# Fitting a nanobody to the sheet of egg-white cystatin

How does a binder grip an exposed β-sheet where greasy and polar side chains lie side by side? This site on egg-white cystatin, from Sauria, offers leucine, methionine and tyrosine for burial, but covering them also means displacing water from nearby lysine, asparagine and histidine.

Target sequence: EEGEGKLPGFPRPMNPNDPGVRRAARFGVYRYNNSSNDIFLFKESRITKAMVQVVRGLKYMLNVEIGRTVCDKRGHSNLDSCDFQKKKKLCYFEVWTIPWLQRVQVLLALCH

Starting nanobody: EVQLVESGGGLVQAGGSLRLSCVASGIIFPDGVRAWYRQPPGNERDWVATIFASLAEYADSVKGRFTVSRDNAKNTLYLQMNSLEPEDTATYYCWDYNRGIWGQGTLVTVSS

Folding the sequences together gives this model.
């Protein structure tokens, strides 16, 4: 049962620009904004490292820099159009996706 | 090149305490993401705790009993385990996310 290089379940590096990585980072940002006491929305500014693990779906493990934006939480929710302010935070997100069930769950969100 | 070595495992009675150490043999990121996982006999590897800078999160099964910490001067990650239960019996592994490396594990056996 020598399953060397083919063992599922070990995290492996992923391109930070991968569309799945970018989508997962945005869900982490949604989770941060939902629990934050700041009146402004934060948005991902840079994904500095990404790993993915094959499970029942894909588990993304991401280091993400997020930045405070000019957009108020009570206003529009289109983060893509929100310009950055200067305040930034460093985050680690774990996001589990099951694409064929259209399910996304943020397992961890640690930001400082 | 960089290796992680766990120590501090052993046999302990239920209700007892152990402190596990994970020493890195080379340069690691001082505010990086590090974690403890455990693998009970005959089972898959389970998440225990993750630390990112000074922020930590724990699996529900260990909250209030286990504490993760780090000493960057000694390149060491710790897991303080209190109020141990037989269900905590496992091989404990440390993981460094930023380097993508695992230790070889230290066995903890909790007898009733």
């Amino acid at each position: 049962e020598e399953g060397e290089g083919k063992l599922p379940g070990f995290p492996r590096p992923m391109n930070p620009n991968d569309p799945g990585v970018r989508r997962a980072a945005r869900f982490g940002v949604y989770r941060y904004n939902n629990s934050s006491n700041d009146i402004f929305l934060f948005k991902e500014s840079r994904i500095t490292k990404a790993m993915v693990q094959v499970v029942r779906g894909l588990k993304y493990m991401l280091n993400v820099e997020i930045g405070r934006t000019v957009c108020d939480k009570r206003g529009h929710s289109n983060l893509d159009s929100c310009d950055f302010q200067k305040k930034k935070k460093l985050c680690y997100f774990e996001v589990w996706t099951i694409p064929w069930l259209q399910r996304v769950q943020v397992l961890l969100a640690l930001c400082h | 090149e960089v290796q992680l070595v766990e120590s501090g495992g052993g046999l302990v009675q239920a209700g007892g305490s152990l402190r596990l150490s994970c020493v890195a043999s080379g340069i690691i990121f001082p505010d990086g993401v590090r974690a403890w996982y455990r693998q009970p006999p005959g089972n898959e590897r389970d998440w225990v705790a993750t630390i990112f800078a000074s922020l930590a999160e724990y699996a529900d099964s260990v909250k209030g009993r286990f504490t993760v910490s780090r000493d960057n001067a000694k390149n060491t990650l710790y897991l303080q385990m209190n109020s141990l239960e037989p269900e905590d019996t496992a091989t404990y592994y440390c993981w460094d996310y930023n380097r993508g490396i695992w230790g070889q594990g230290t066995l903890v056996t909790v007898s009733s």

Every structure and every verdict on binding here comes from computation, not measurement. Residues are numbered sequentially along each chain, not by an antibody scheme. Each variant is built on the baseline, the best design so far, and compared with it.

## 1. V33I/F52V

Problem: Judge the V33I/F52V variant: does predicted binding drop?

Solution: Yes, it drops sharply. In the starting nanobody, V33 of CDR1 touches target Y92, while F52 of CDR2 lies across target L90, C91, Y92, L110 and H112. The variant cannot be placed reliably on the target. Losing the broad ring is a plausible cause, though the bulkier I33 may contribute.

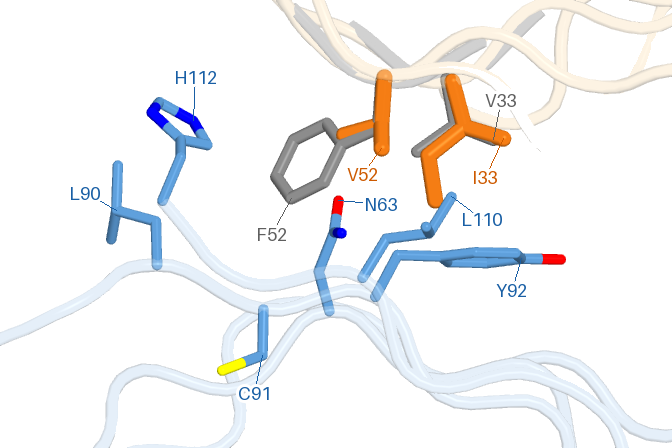
V33I/F52V overlaid on the earlier pose near target L90, Y92 and L110, with old side chains gray, new ones orange and target residues blue. In every panel, a dashed line is a polar contact in that particular model; the text goes by what most predictions agree on, which may be fewer bonds.

## 2. T50G/L55M

Problem: How does T50G/L55M change predicted affinity?

Solution: It lowers it greatly. In the baseline's CDR2, T50 rests against target Y92 and L108, and L55 against target L110, C111 and H112. No dependable complex emerges for the variant. Glycine may leave a hollow, and flexible methionine may fit less snugly than leucine.

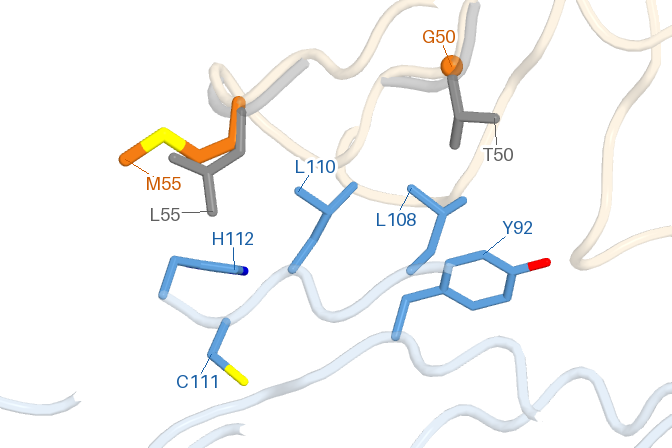
T50G/L55M overlaid on the earlier pose, beside target Y92, L108 and L110.

## 3. F52L/L55V

Problem: Can F52L/L55V out-bind the baseline?

Solution: No, it is predicted to fall far short. Binder L52 reaches target C111 but gives up L90 and Y92, and binder V55 keeps only target L110. Both CDR2 side chains remain hydrophobic, which suggests that this patch needs reach and shape as well as greasiness.

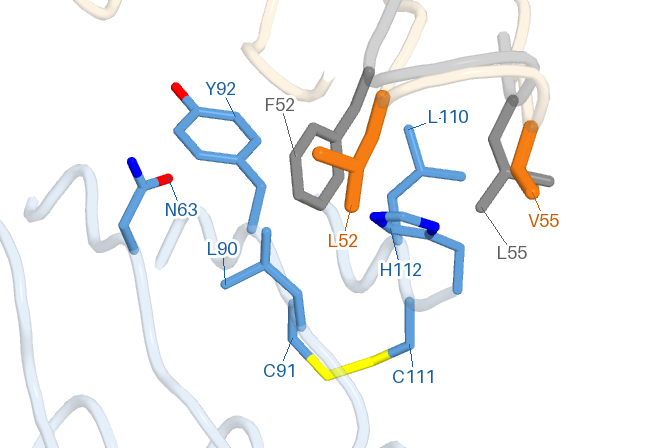
F52L/L55V with target L90, Y92, L110, C111 and H112.

## 4. F52N/A53G

Problem: Judge F52N/A53G: does modelled binding drop?

Solution: Yes, steeply. The mutations replace the CDR2 ring with a small amide and remove the methyl group that meets target H112. The variant's placement is uncertain, so lost nonpolar cover and a floppier loop are only likely explanations.

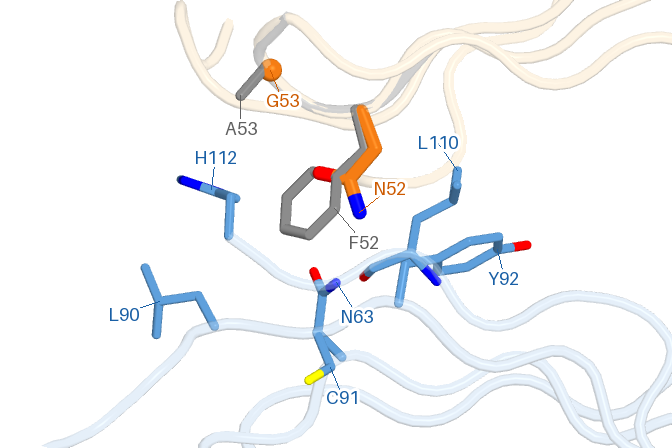
F52N/A53G superimposed on the earlier pose, near target L90, Y92 and H112.

## 5. A53P/Y97W

Problem: What does A53P/Y97W do to computed affinity?

Solution: It lowers it greatly. The baseline's Y97, in CDR3, sits among target K49, M51, M61, N63 and Y92 and hydrogen-bonds to the backbone of K49, M61 and N63. The variant finds no convincing pose. Tryptophan may be too bulky here, or proline may distort CDR2.

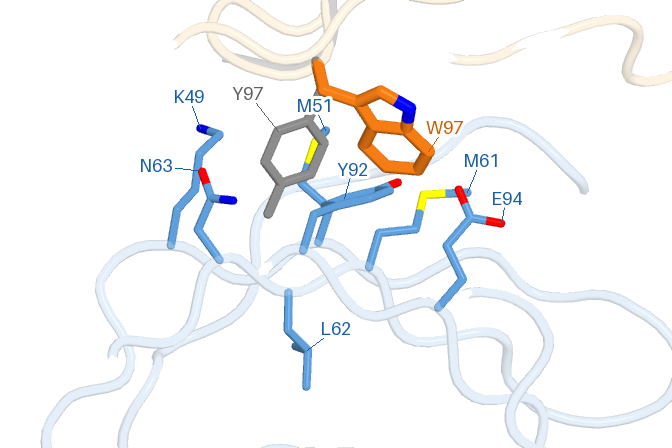
Y97W superimposed on the earlier pose, among target K49, M51, M61, N63 and Y92.

## 6. A53H/N98E

Problem: Can A53H/N98E out-bind the baseline?

Solution: Yes, it is predicted to. Where binder A53 only touches target H112, H53 adds a hydrogen bond, although neighbouring F52 loses its contact with that histidine. In CDR3, E98 hydrogen-bonds to target N63, as N98 does. The new ring or the charged acceptor could explain the gain, and both mutations enter the baseline.

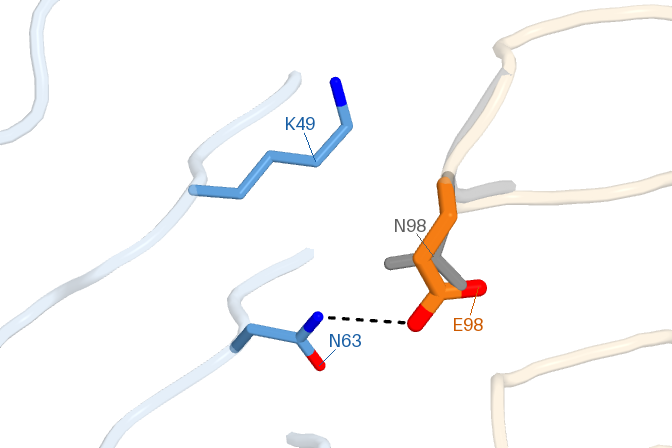
N98E beside target K49 and N63.

## 7. H53S/E98N

Problem: Judge H53S/E98N: does predicted binding drop?

Solution: Yes, by a wide margin. Binder S53 touches target H112 without a hydrogen bond, and N98 now only grazes target K49 and N63. Binder F52 regains target H112, which apparently cannot make up for the lost polar links.

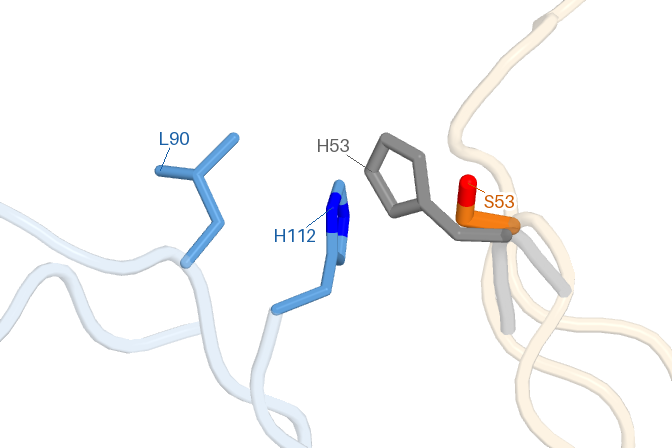
H53S beside target L90 and H112.

## 8. F52L/Y97W

Problem: How does F52L/Y97W change expected affinity?

Solution: It cuts it severely. The binder's F52 and Y97 both lean on target Y92, and with both replaced there is no trustworthy pose. Leucine may underfill one site while tryptophan crowds the other, but their effects cannot be separated.

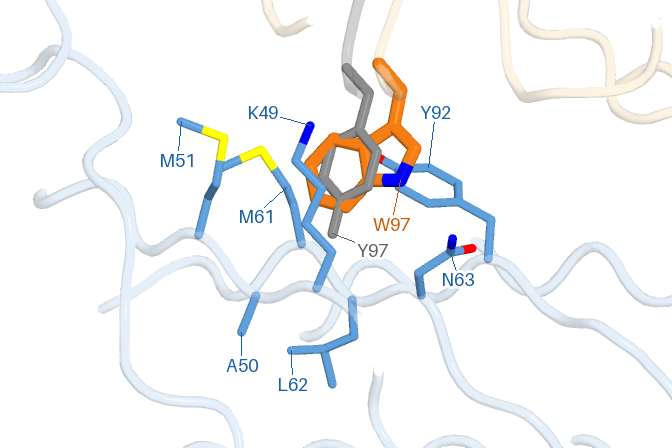
Y97W among target K49, M51, M61, N63 and Y92.

## 9. H53D/A56T

Problem: Can H53D/A56T out-bind the baseline?

Solution: No, it falls far short in the prediction. In CDR2, D53 touches target H112 but loses the hydrogen bond, while T56, like alanine, hardly reaches target L110. Binder T50 also parts from target Y92, E57 from target L110 and E98 from target N63, suggesting a disturbance that spreads across the interface.

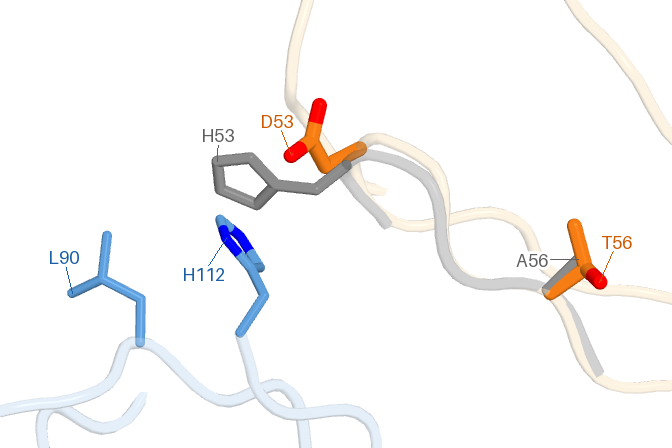
H53D/A56T with target L90 and H112.

## 10. F52L/H53D

Problem: Judge F52L/H53D: does computed binding drop?

Solution: Yes, heavily. CDR2 loses adjacent rings, one covering target L90, C91, Y92 and L110, the other hydrogen-bonded to target H112. The new contacts cannot be read with confidence, but a smaller hydrophobe and a carboxylate probably cover this patch poorly.

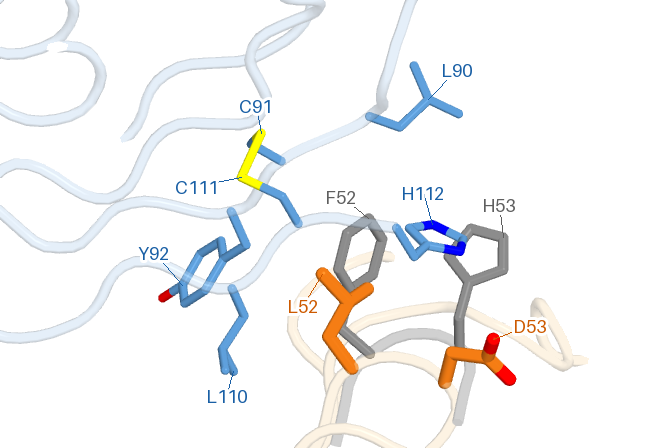
F52L/H53D near target L90, Y92, L110 and H112.

## 11. F52E/G100F

Problem: How does F52E/G100F change predicted affinity?

Solution: It lowers it greatly. Glutamate brings a charge to the binder position facing target L90, Y92 and L110, and phenylalanine adds bulk where CDR3's G100 skims target M51. No reliable pose results. The cost of burying a carboxylate is one likely reason.

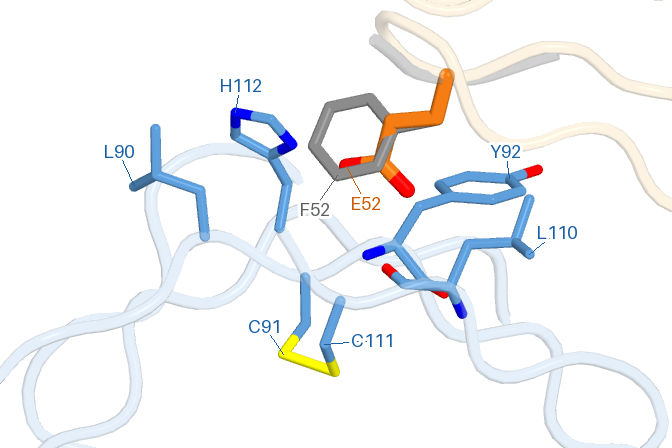
F52E overlaid on the earlier pose, near target L90, Y92 and L110.

## 12. A56L/G100P

Problem: Can A56L/G100P out-bind the baseline?

Solution: No, its modelled binding is far weaker. Binder L56 still scarcely meets target L110. P100 does settle against target M51, but binder W95 loses target M61, T50 loses target Y92 and E57 loses target L110. Proline may restrict a CDR3 backbone that needs glycine's freedom.

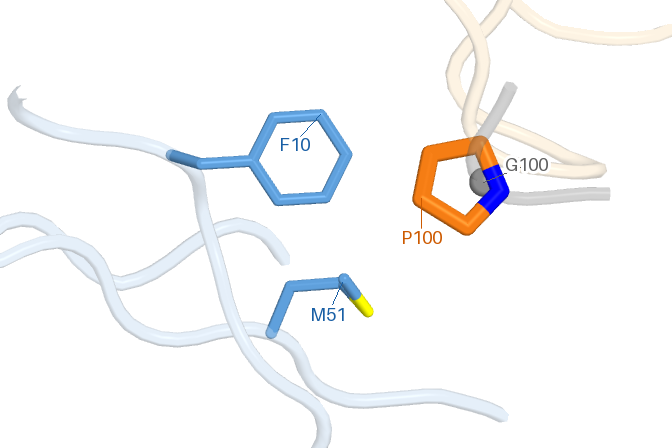
G100P beside target F10 and M51.

## 13. H53Y/Y97F

Problem: Judge H53Y/Y97F: does predicted binding drop?

Solution: No, it climbs. Binder Y53 gives up the hydrogen bond to target H112 but stays against it and extends to target L90. F97, lacking a hydroxyl, loses the backbone hydrogen bonds yet keeps the ring's neighbours and adds target L62. Wider nonpolar contact seems to outweigh those bonds, though neither mutation can be credited alone. Both join the baseline.

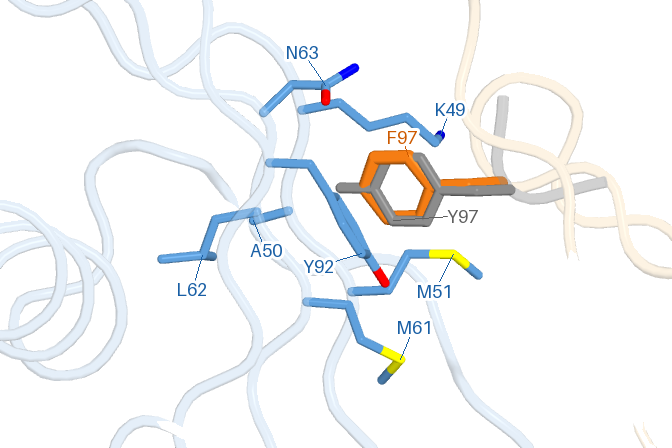
Y97F among target K49, M51, M61, L62, N63 and Y92.

## 14. Y53T/G100Y

Problem: What does Y53T/G100Y do to expected affinity?

Solution: It lowers it sharply. The binder's short T53 keeps target H112 but no longer reaches L90, while Y100 gains contact with target P13 and M51. A ring added in CDR3 apparently cannot replace the one removed from CDR2, and losing glycine may carry its own cost.

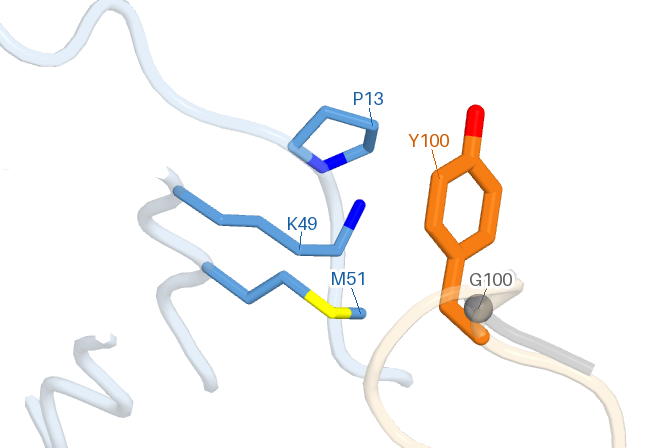
G100Y beside target P13, K49 and M51.

## 15. L55I/G100L

Problem: Can L55I/G100L out-bind the baseline?

Solution: No, it is predicted to fall short. Binder I55 keeps all of leucine's partners, and L100 meets target M51. However, binder W95 loses target P11 and M61, and T50 trades target Y92 for L110. The added bulk may nudge CDR3 out of position.

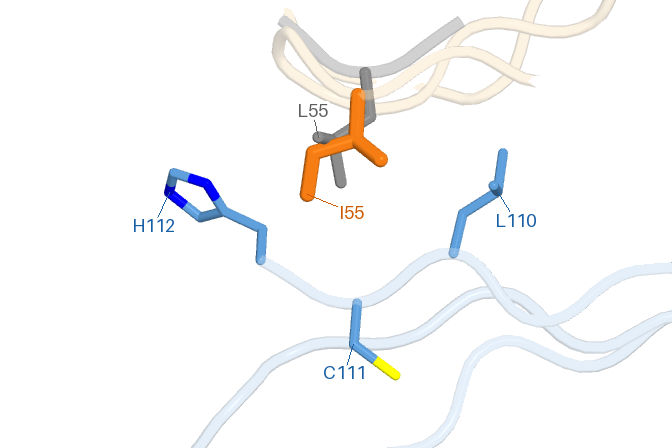
L55I against target L110, C111 and H112.

## 16. E57D/F97W

Problem: Judge E57D/F97W: does modelled binding drop?

Solution: Yes, it drops. The shorter D57 in CDR2 holds target L108 but loses L110. Binder W97 keeps phenylalanine's neighbours and adds hydrogen bonds to target K49 and N63. Meanwhile binder E98 loses its bond to target N63, W95 leaves target P11 and T50 leaves target Y92, so the larger ring may fit at other residues' expense.

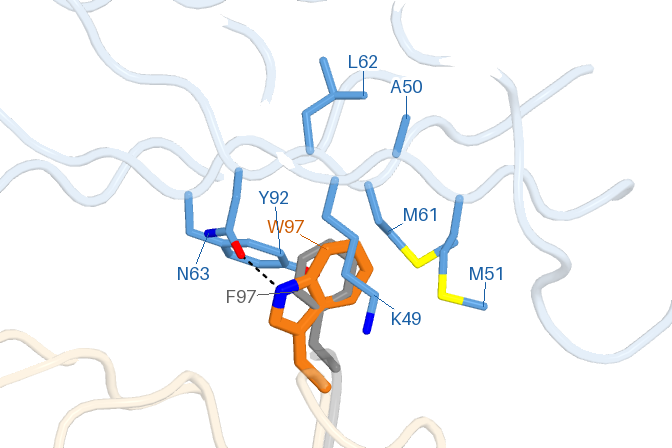
F97W among target K49, M51, M61, N63 and Y92.

## 17. Y53D/F97Y

Problem: How does Y53D/F97Y change computed affinity?

Solution: It lowers it greatly. Binder D53 keeps target H112 but loses L90, while Y97 recovers its hydrogen bonds to the target backbone and loses target L62. Added contacts of binder F52 with target H112 and W102 with target F10 do not rescue it. Since Y97 serves in earlier baselines, aspartate is the likelier main cause.

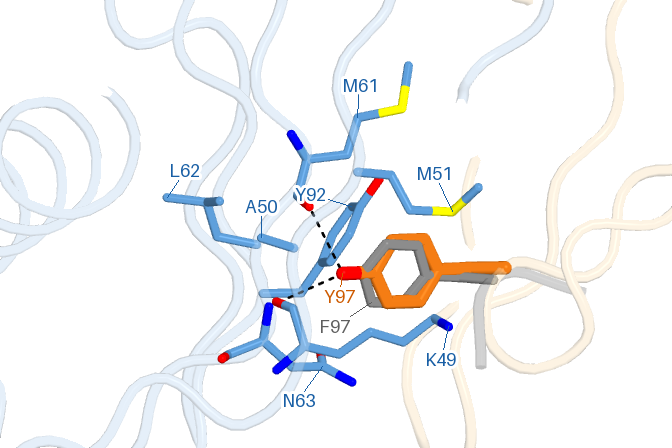
F97Y among target K49, M61, L62, N63 and Y92.

## 18. T50M/F97Q

Problem: Can T50M/F97Q out-bind the baseline?

Solution: No, it is predicted to fall far short. Binder M50 touches the same target Y92 and L108 as threonine. Q97 hydrogen-bonds to target N63 but loses M61 and L62, and binder E98 loses its own bond to that asparagine. A flexible amide probably fills the site less well than a ring, though M50 may share the blame.

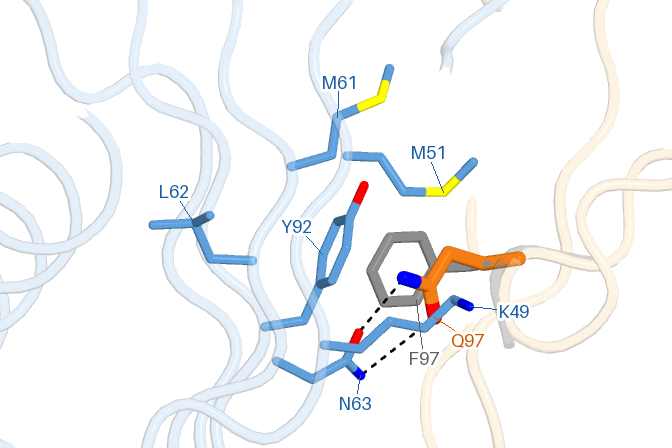
F97Q among target K49, M51, M61, N63 and Y92.

## The resulting design

The best design is variant 13, which carries A53Y/Y97F/N98E relative to the start. It is predicted to bind far better than the starting nanobody, with a confidently modelled interface.

Final sequence: EVQLVESGGGLVQAGGSLRLSCVASGIIFPDGVRAWYRQPPGNERDWVATIFYSLAEYADSVKGRFTVSRDNAKNTLYLQMNSLEPEDTATYYCWDFERGIWGQGTLVTVSS

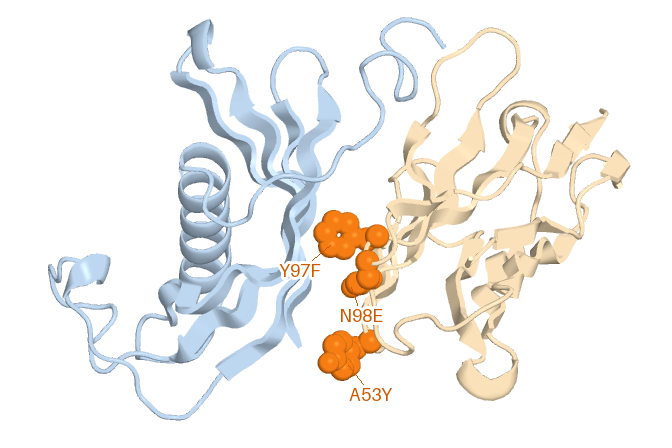
The whole final complex, with the target pale blue, the binder pale orange and the side chains that differ from the start as orange spheres.

## What does this target want from a binder?

The predictions favor aromatic cover on both sides of target Y92. In the binder's CDR2, that means F52 across target L90, C91, Y92 and L110, and a ring at 53 against target H112, with tyrosine also reaching L90. Binder L55 covers the target's last residues, while V33, W47, T50 and E57 complete the contact around target Y92, L108 and L110.

In CDR3, they favor a six-membered ring at 97, phenylalanine in the best design, seated by target M51, M61, L62 and Y92. It is supported by binder W95 on target P11 and M61, and by E98 as a hydrogen-bond acceptor for target N63.

Because the mutations come in pairs, the warnings are inferences. Predicted binding suffers in every variant that removes the binder's ring at 52, introduces a small or acidic residue at 53, puts tryptophan or glutamine at 97, or replaces T50, L55 or G100. An extra hydrogen bond or peripheral contact seems worth little here when it disturbs the nonpolar packing on the sheet.